# Side-chain replacements in a minibinder for a response regulator receiver protein

The target, a response regulator receiver protein from Burkholderiaceae: MDTLAHPAPLKVFLVEESPLVRRSIVAMLGGIRGVDIVGAAAESLAAIEGIAVCGADVAFVDLRLAVGSGLDVLAAISQRALPVVTIVFTNHSGTQFRSASLAAGASYFFDKTTEYDAARATVERLARSRLAAANIH

The starting binder, 64 residues long: MTKIEKHNAEFAEYLQIFDGRMKFVLENIDSEGAKEELKEIMDVYDEVKALFEEEMAKLKREAQ

Structure prediction before any mutation:
């Protein structure tokens, strides 16, 4: 019976245009116990559809400077009331981008160069929290 | 124009993540698993560099 415990991995969808950057994010998240990367997309429409279809728990989203790209994903998740935690991970972290992301419904916002450990710790906590919910003490 | 400029910018963005991972490992160098993480960081660097160089060579050929 113990082997029938269903460790429900935290399902993460990546929204990142660059294959180079995506590979690095895959490596960062792949080192976290209980995380499963269920898909990726380079464009906002494919990301929105993929997030829903893959049943993602978390969307890991880059904003870039292209107007509305990552912000469109955040807005769509909010408008459709998808049960997805959104983590913005971007090097476009000025006050206006942080504020716009939070207003669009981002659950977390991290700068790629200065907040790496906070981003990693947040994903670790979310994955651990899922396991803890299954084993309430 | 720029496909070459965009590809360079994407590699620069990867390097920002690499820098964050490296700083984290170095700040925790005595922790369990630090050597394995450092090895993984360098393995991914080699892989990403190879991908970058392969695509850059292709883009330069197309731009001639």
């Amino acid at each position: 019976m113990d082997t029938l415990a269903h460790p429900a991995p935290l399902k993460v969808f990546l929204v990142e245009e660059s294959p180079l950057v995506r590979r690095s994010i895959v490596a960062m998240l792949g080192g976290i116990r209980g995380v499963d990367i269920v898909g990726a997309a380079a464009e906002s429409l494919a990301a929105i559809e993929g997030i829903a279809v893959c049943g993602a728990d978390v969307a890991f989203v880059d904003l870039r400077l292209a107007v509305g790209s990552g912000l469109d994903v955040l807005a769509a998740i909010s408008q459709r009331a998808l049960p997805v935690v959104t983590i913005v991970f971007t090097n476009h972290s000025g006050t206006q981008f942080r504020s716009a992301s939070l207003a669009a419904g981002a659950s977390y916002f991290f700068d790629k160069t200065t907040e790496y450990d906070a981003a990693r710790a947040t994903v670790e906590r979310l994955a651990r929290s899922r396991l803890a919910a299954a084993n309430i003490h | 124009m720029t496909k070459i400029e965009k590809h360079n910018a994407e590699f620069a963005e990867y390097l920002q993540i690499f820098d964050g991972r490296m700083k984290f490992v170095l700040e925790n160098i005595d922790s369990e698993g630090a050597k394995e993480e450092l090895k993984e960081i360098m393995d991914v660097y080699d892989e990403v560099k190879a991908l970058f160089e392969e695509e850059m060579a292709k883009l330069k050929r197309e731009a001639q």

Two binder helices lie across the site. There the target presents nonpolar L20 and V21 near R23 and S24, acidic loop residues E16, E17 and D62, and a stretch carrying K112, Y116, D117 and R120. Every structure and binding effect described here is computed, not measured.

## Candidate 1

The replacement is E to D at position 10, where the glutamate touches target S18 and lies near negatively charged target E17. It yields a binder predicted to grip far more firmly than the start, and becomes the parent sequence. D10 keeps the serine contact, and its shorter reach probably eases charge repulsion.

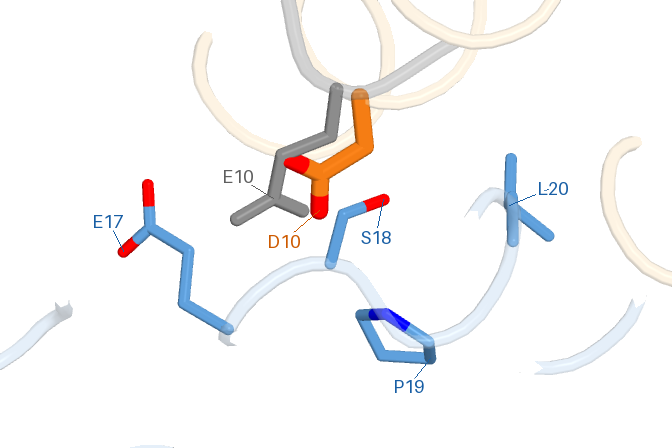
E to D at position 10 beside target E17 and S18, with the old side chain gray, the new orange and target residues blue. Each close-up shows one of several predicted models, with close polar atoms joined by dashes; the text counts only contacts that most of the models share.

## Candidate 2

This candidate combines F to K at position 24, L to A at position 51 and F to Y at position 52. The old residues touch target D117, R23 and L20, respectively. The prediction is an improvement, and all three enter the parent sequence. A51 and Y52 keep their partners, while K24 only grazes target T114 and D117. No single replacement can be credited.

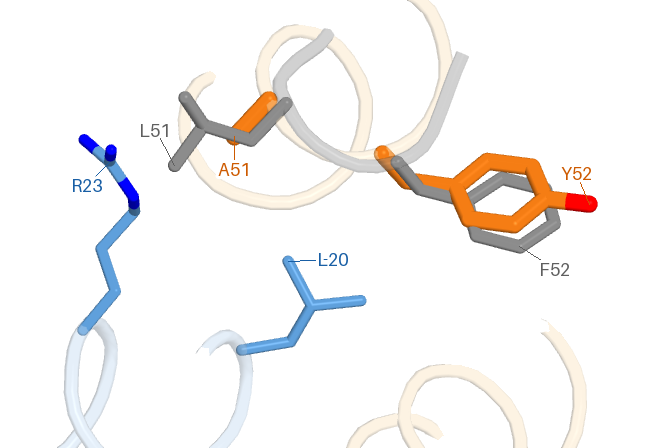
L to A at position 51 and F to Y at position 52, with target L20 and R23.

## Candidate 3

E to Y at position 37 replaces a glutamate that forms a salt bridge with target R120, close to target D117. Judged against the parent sequence, it confers diminished predicted binding. Y37 hydrogen-bonds to target D117, and binder R21 trades its hydrogen bond to target Y116 for a bridge to that aspartate. A neutral ring may substitute poorly for a charge pair.

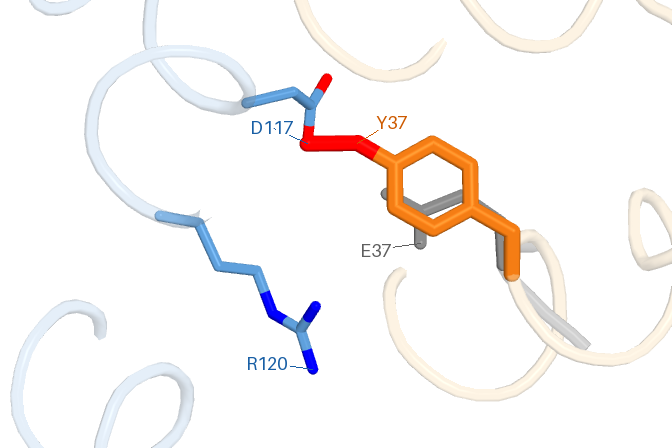
E to Y at position 37, with target D117 and R120.

## Candidate 4

Here R to K at position 21, E to R at position 37 and E to Y at position 40 are examined. R21 hydrogen-bonds to target Y116, and both glutamates pair with target R120. Predicted binding is greatly diminished, and the binder cannot be placed reliably. Removing both acids is one plausible cause.

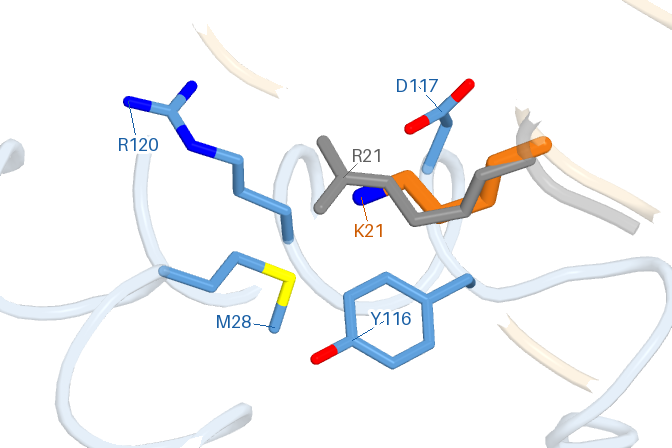
R to K at position 21, with target Y116, D117 and R120.

## Candidate 5

Y to R at position 14, E to D at position 37 and Y to E at position 52 alter residues that meet target S24, R120 and L20, respectively. The resulting binder is expected to grip far less firmly than the parent sequence. Its placement is uncertain, though a charge beside the nonpolar leucine may contribute to the loss.

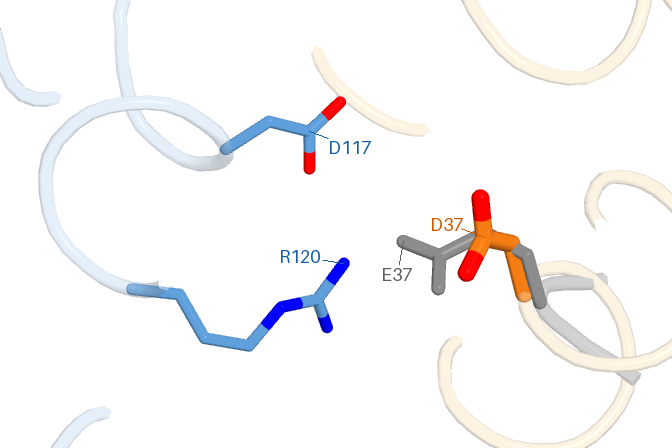
E to D at position 37, laid onto the earlier pose, with target D117 and R120.

## Candidate 6

I to E at position 17 changes a side chain nestled among target V21, K112 and Y116. The prediction is a large regression, with no dependable bound arrangement. Burying a carboxylate probably costs more than the nearby lysine can repay.

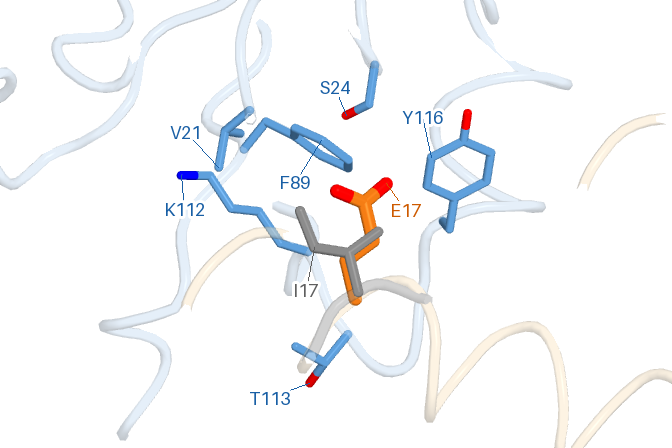
I to E at position 17, laid onto the earlier pose, with target V21, K112 and Y116.

## Candidate 7

H to A at position 7 replaces a ring resting against target L20. Judged against the parent sequence, it confers greatly diminished modelled binding. A7 scarcely reaches the leucine, suggesting that the ring provides useful cover for this nonpolar surface.

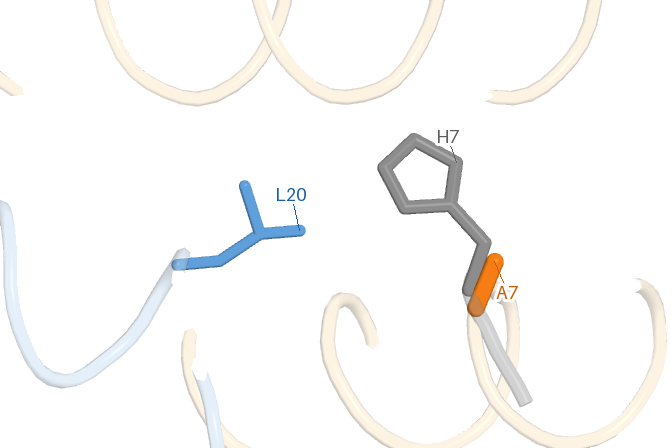
H to A at position 7, with target L20.

## Candidate 8

Here R to G at position 21 is examined. The arginine lies against target Y116 and hydrogen-bonds to it. Predicted binding is sharply diminished. G21 only brushes target T113, and binder E37 loses its bridge to target R120. The long side chain probably anchors this end of the interface, and glycine may also loosen the helix.

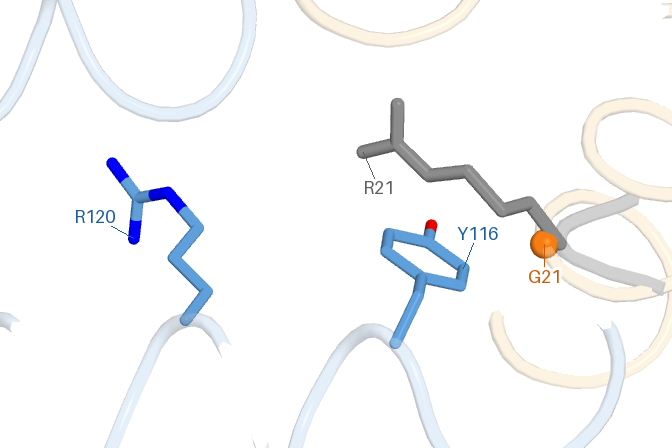
R to G at position 21, with target Y116 and R120.

## Candidate 9

The replacements are G to H at position 20, R to I at position 21 and E to Q at position 37. G20 grazes target T113, while the others engage target Y116 and R120. They yield a binder predicted to grip far less firmly. No reliable complex emerges, so crowding at position 20 cannot be separated from lost polar interactions.

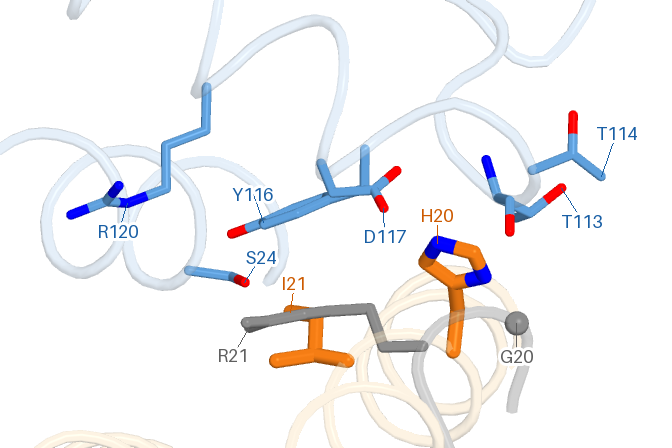
G to H at position 20 and R to I at position 21, with target T113 and Y116.

## Candidate 10

F to G at position 11 concerns another ring lying against target L20. The computed result is a large regression from the parent sequence. G11 hardly meets the leucine, and binder V48 loses contact with target R23. Lost nonpolar packing and a more flexible backbone are both likely causes.

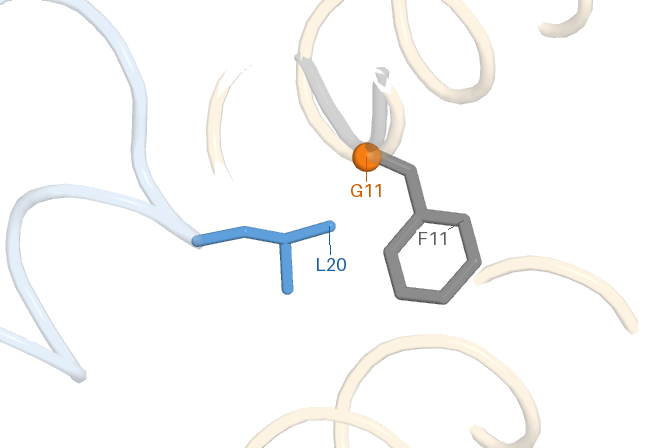
F to G at position 11, with target L20.

## Candidate 11

D to Y at position 10, I to Y at position 17 and R to L at position 21 come together. D10 touches target S18 and, in this parent sequence, sits near target E17; the other two share target Y116. The set confers greatly diminished predicted binding and leaves the placement unresolved. Tyrosine may be too bulky for position 17, but it is not tested alone.

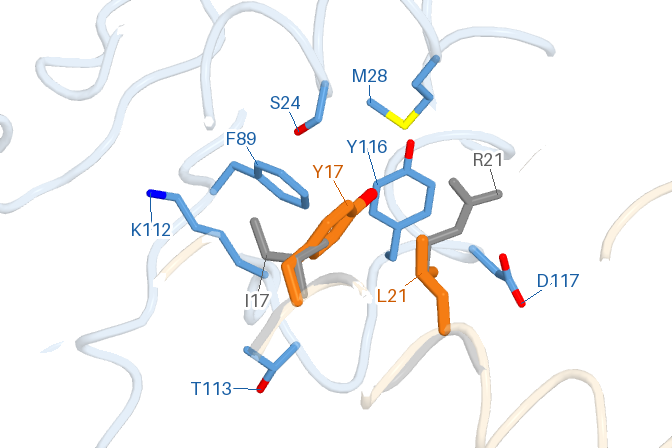
I to Y at position 17 and R to L at position 21, laid onto the earlier pose, with target K112 and Y116.

## Candidate 12

Here D to W at position 10, Q to H at position 16 and V to W at position 44 are examined. D10 meets target S18, Q16 skims target N91 and T113, and V44 contacts target S24 and A27. Expected binding is greatly diminished, without a trustworthy bound structure. Two large rings in place of small residues could hold the surfaces apart.

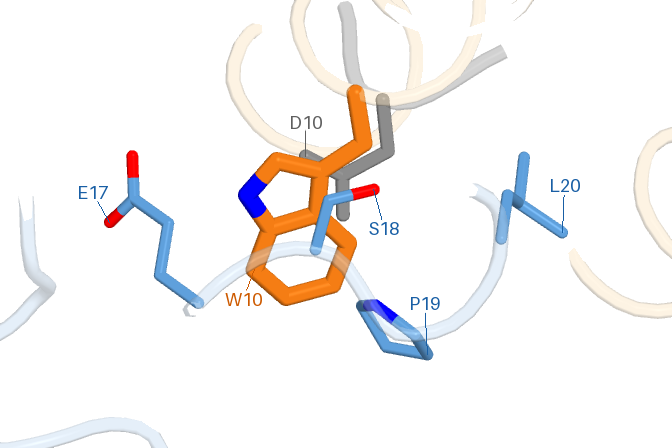
D to W at position 10, with target E17, S18, P19 and L20.

## Candidate 13

This candidate carries V to E at position 25, E to R at position 37 and E to D at position 47. V25 has no steady partner, while the glutamates pair with target R120 and R23, respectively. The binder is predicted to grip less firmly than the parent sequence. D47 keeps its bridge, but R37 finds no lasting contact and E25 approaches negatively charged target D117, either of which could explain the decline.

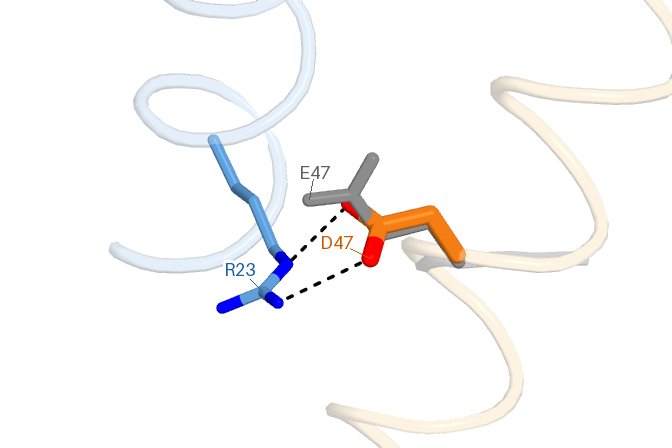
E to D at position 47, with target R23.

## Candidate 14

E to D at position 47 now appears alone, shortening the acid paired with target R23. The prediction is an improvement, and this becomes the parent sequence. The bridge persists and binder V48 loses its contact with that arginine, so the contacts do not explain the gain. The previous candidate's decline probably comes from its other replacements.

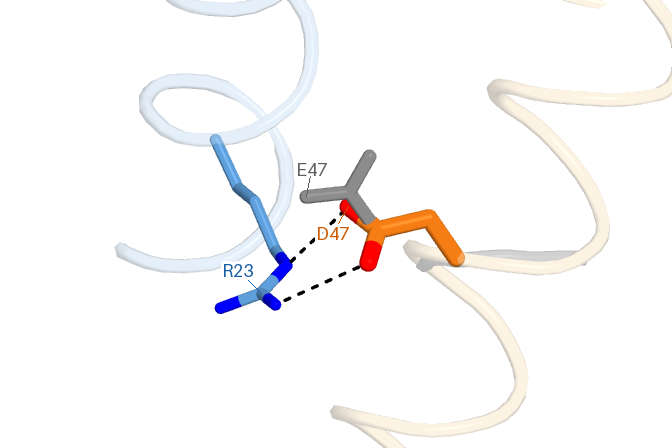
E to D at position 47, beside target R23.

## Candidate 15

I to A at position 17 shortens the residue among target V21, K112 and Y116. Judged against the parent sequence, it confers far weaker predicted binding, with no settled placement. Since alanine and glutamate both fare badly, this spot seems to need nonpolar bulk.

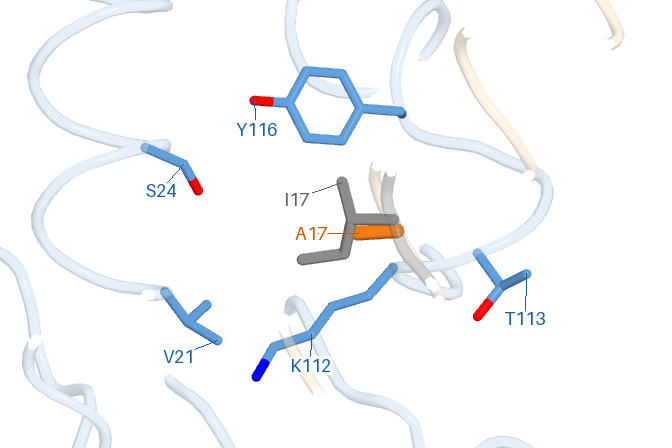
I to A at position 17, with target V21, K112 and Y116.

## Candidate 16

Here Y to F at position 14 is examined, removing the hydroxyl from a ring against target S24. Modelled binding is diminished. F14 keeps that contact, while binder V44 loses target A27. The hydroxyl may help seat the helices, though no hydrogen bond to the target accounts for this.

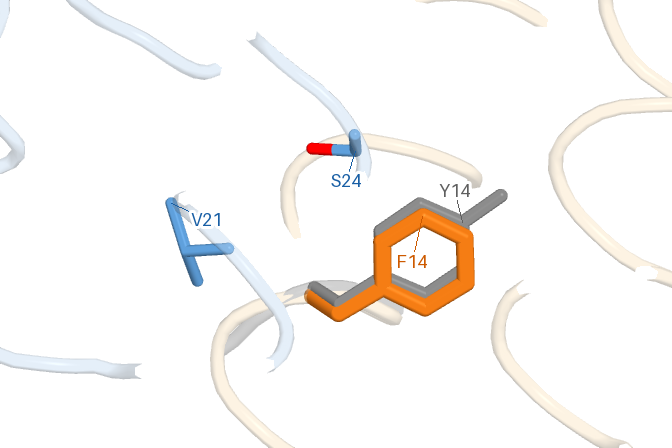
Y to F at position 14, with target V21 and S24.

## Candidate 17

E to K at position 37 reverses the charge paired with target R120. It yields a binder predicted to grip about as firmly, and the parent sequence keeps E37. K37 bridges to target D117, as does binder R21, which gives up its hydrogen bond to target Y116. Apparently either charge can find a partner here.

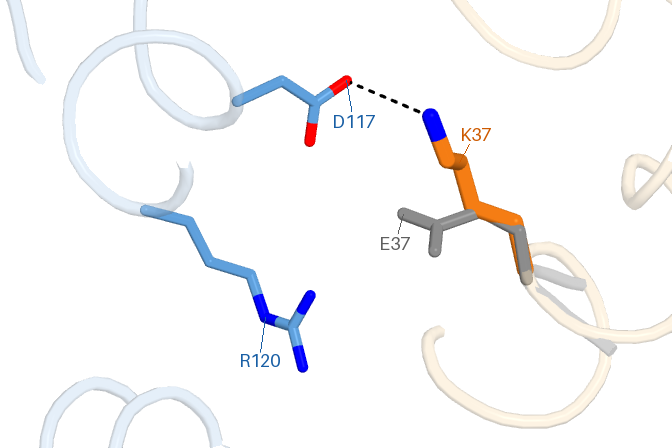
E to K at position 37, with target D117 and R120.

## Candidate 18

D to G at position 10, R to N at position 21 and A to S at position 51 alter residues touching target S18, Y116 and R23, respectively. The prediction is a large regression, and the new contacts are uncertain. Losing R21 may be enough, as candidate 8 suggests, but the effects are not separated here.

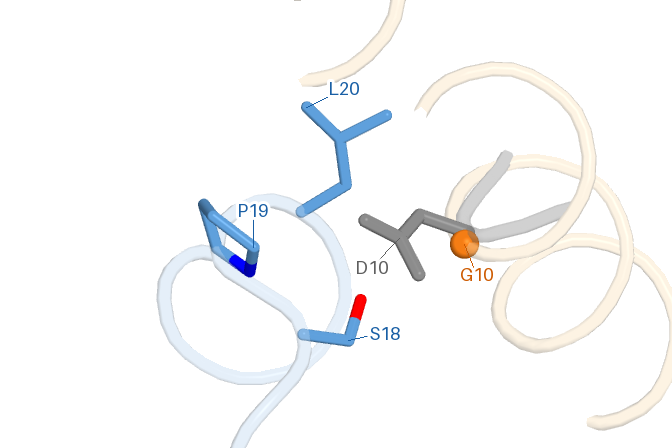
D to G at position 10, laid onto the earlier pose, with target S18, P19 and L20.

## What the predictions favor

Candidate 14 is the best overall, with far better predicted binding than the start. It carries D10, K24, D47, A51 and Y52.

Its sequence: MTKIEKHNADFAEYLQIFDGRMKKVLENIDSEGAKEELKEIMDVYDDVKAAYEEEMAKLKREAQ

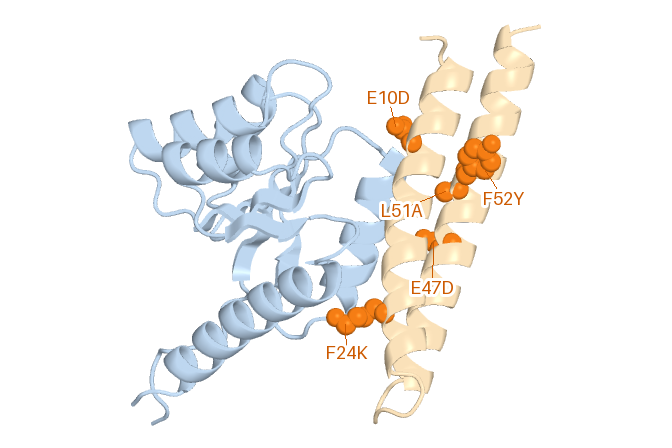
The final complex, with the target pale blue, the binder pale orange and side chains that differ from the start as orange spheres.

The predictions favor covering target L20 with rings at binder positions 7 and 11, alongside V48 and Y52. They favor isoleucine at position 17, arginine at position 21 against target Y116, and tyrosine over phenylalanine at position 14.

Around this core, they prefer aspartate to glutamate at position 10, beside target S18, and at position 47, opposite target R23. Position 37 does best with a salt bridge, from either glutamate or lysine. Binder E13 and E40 pair with target K112 and R120, though neither is tested alone.

The predictions argue against stripping the side chains at positions 7, 11, 17 or 21, or putting an acid at position 17. Large rings at positions 10 and 44 and acids at positions 25 and 52 also look unfavorable, but that evidence comes only from combined replacements.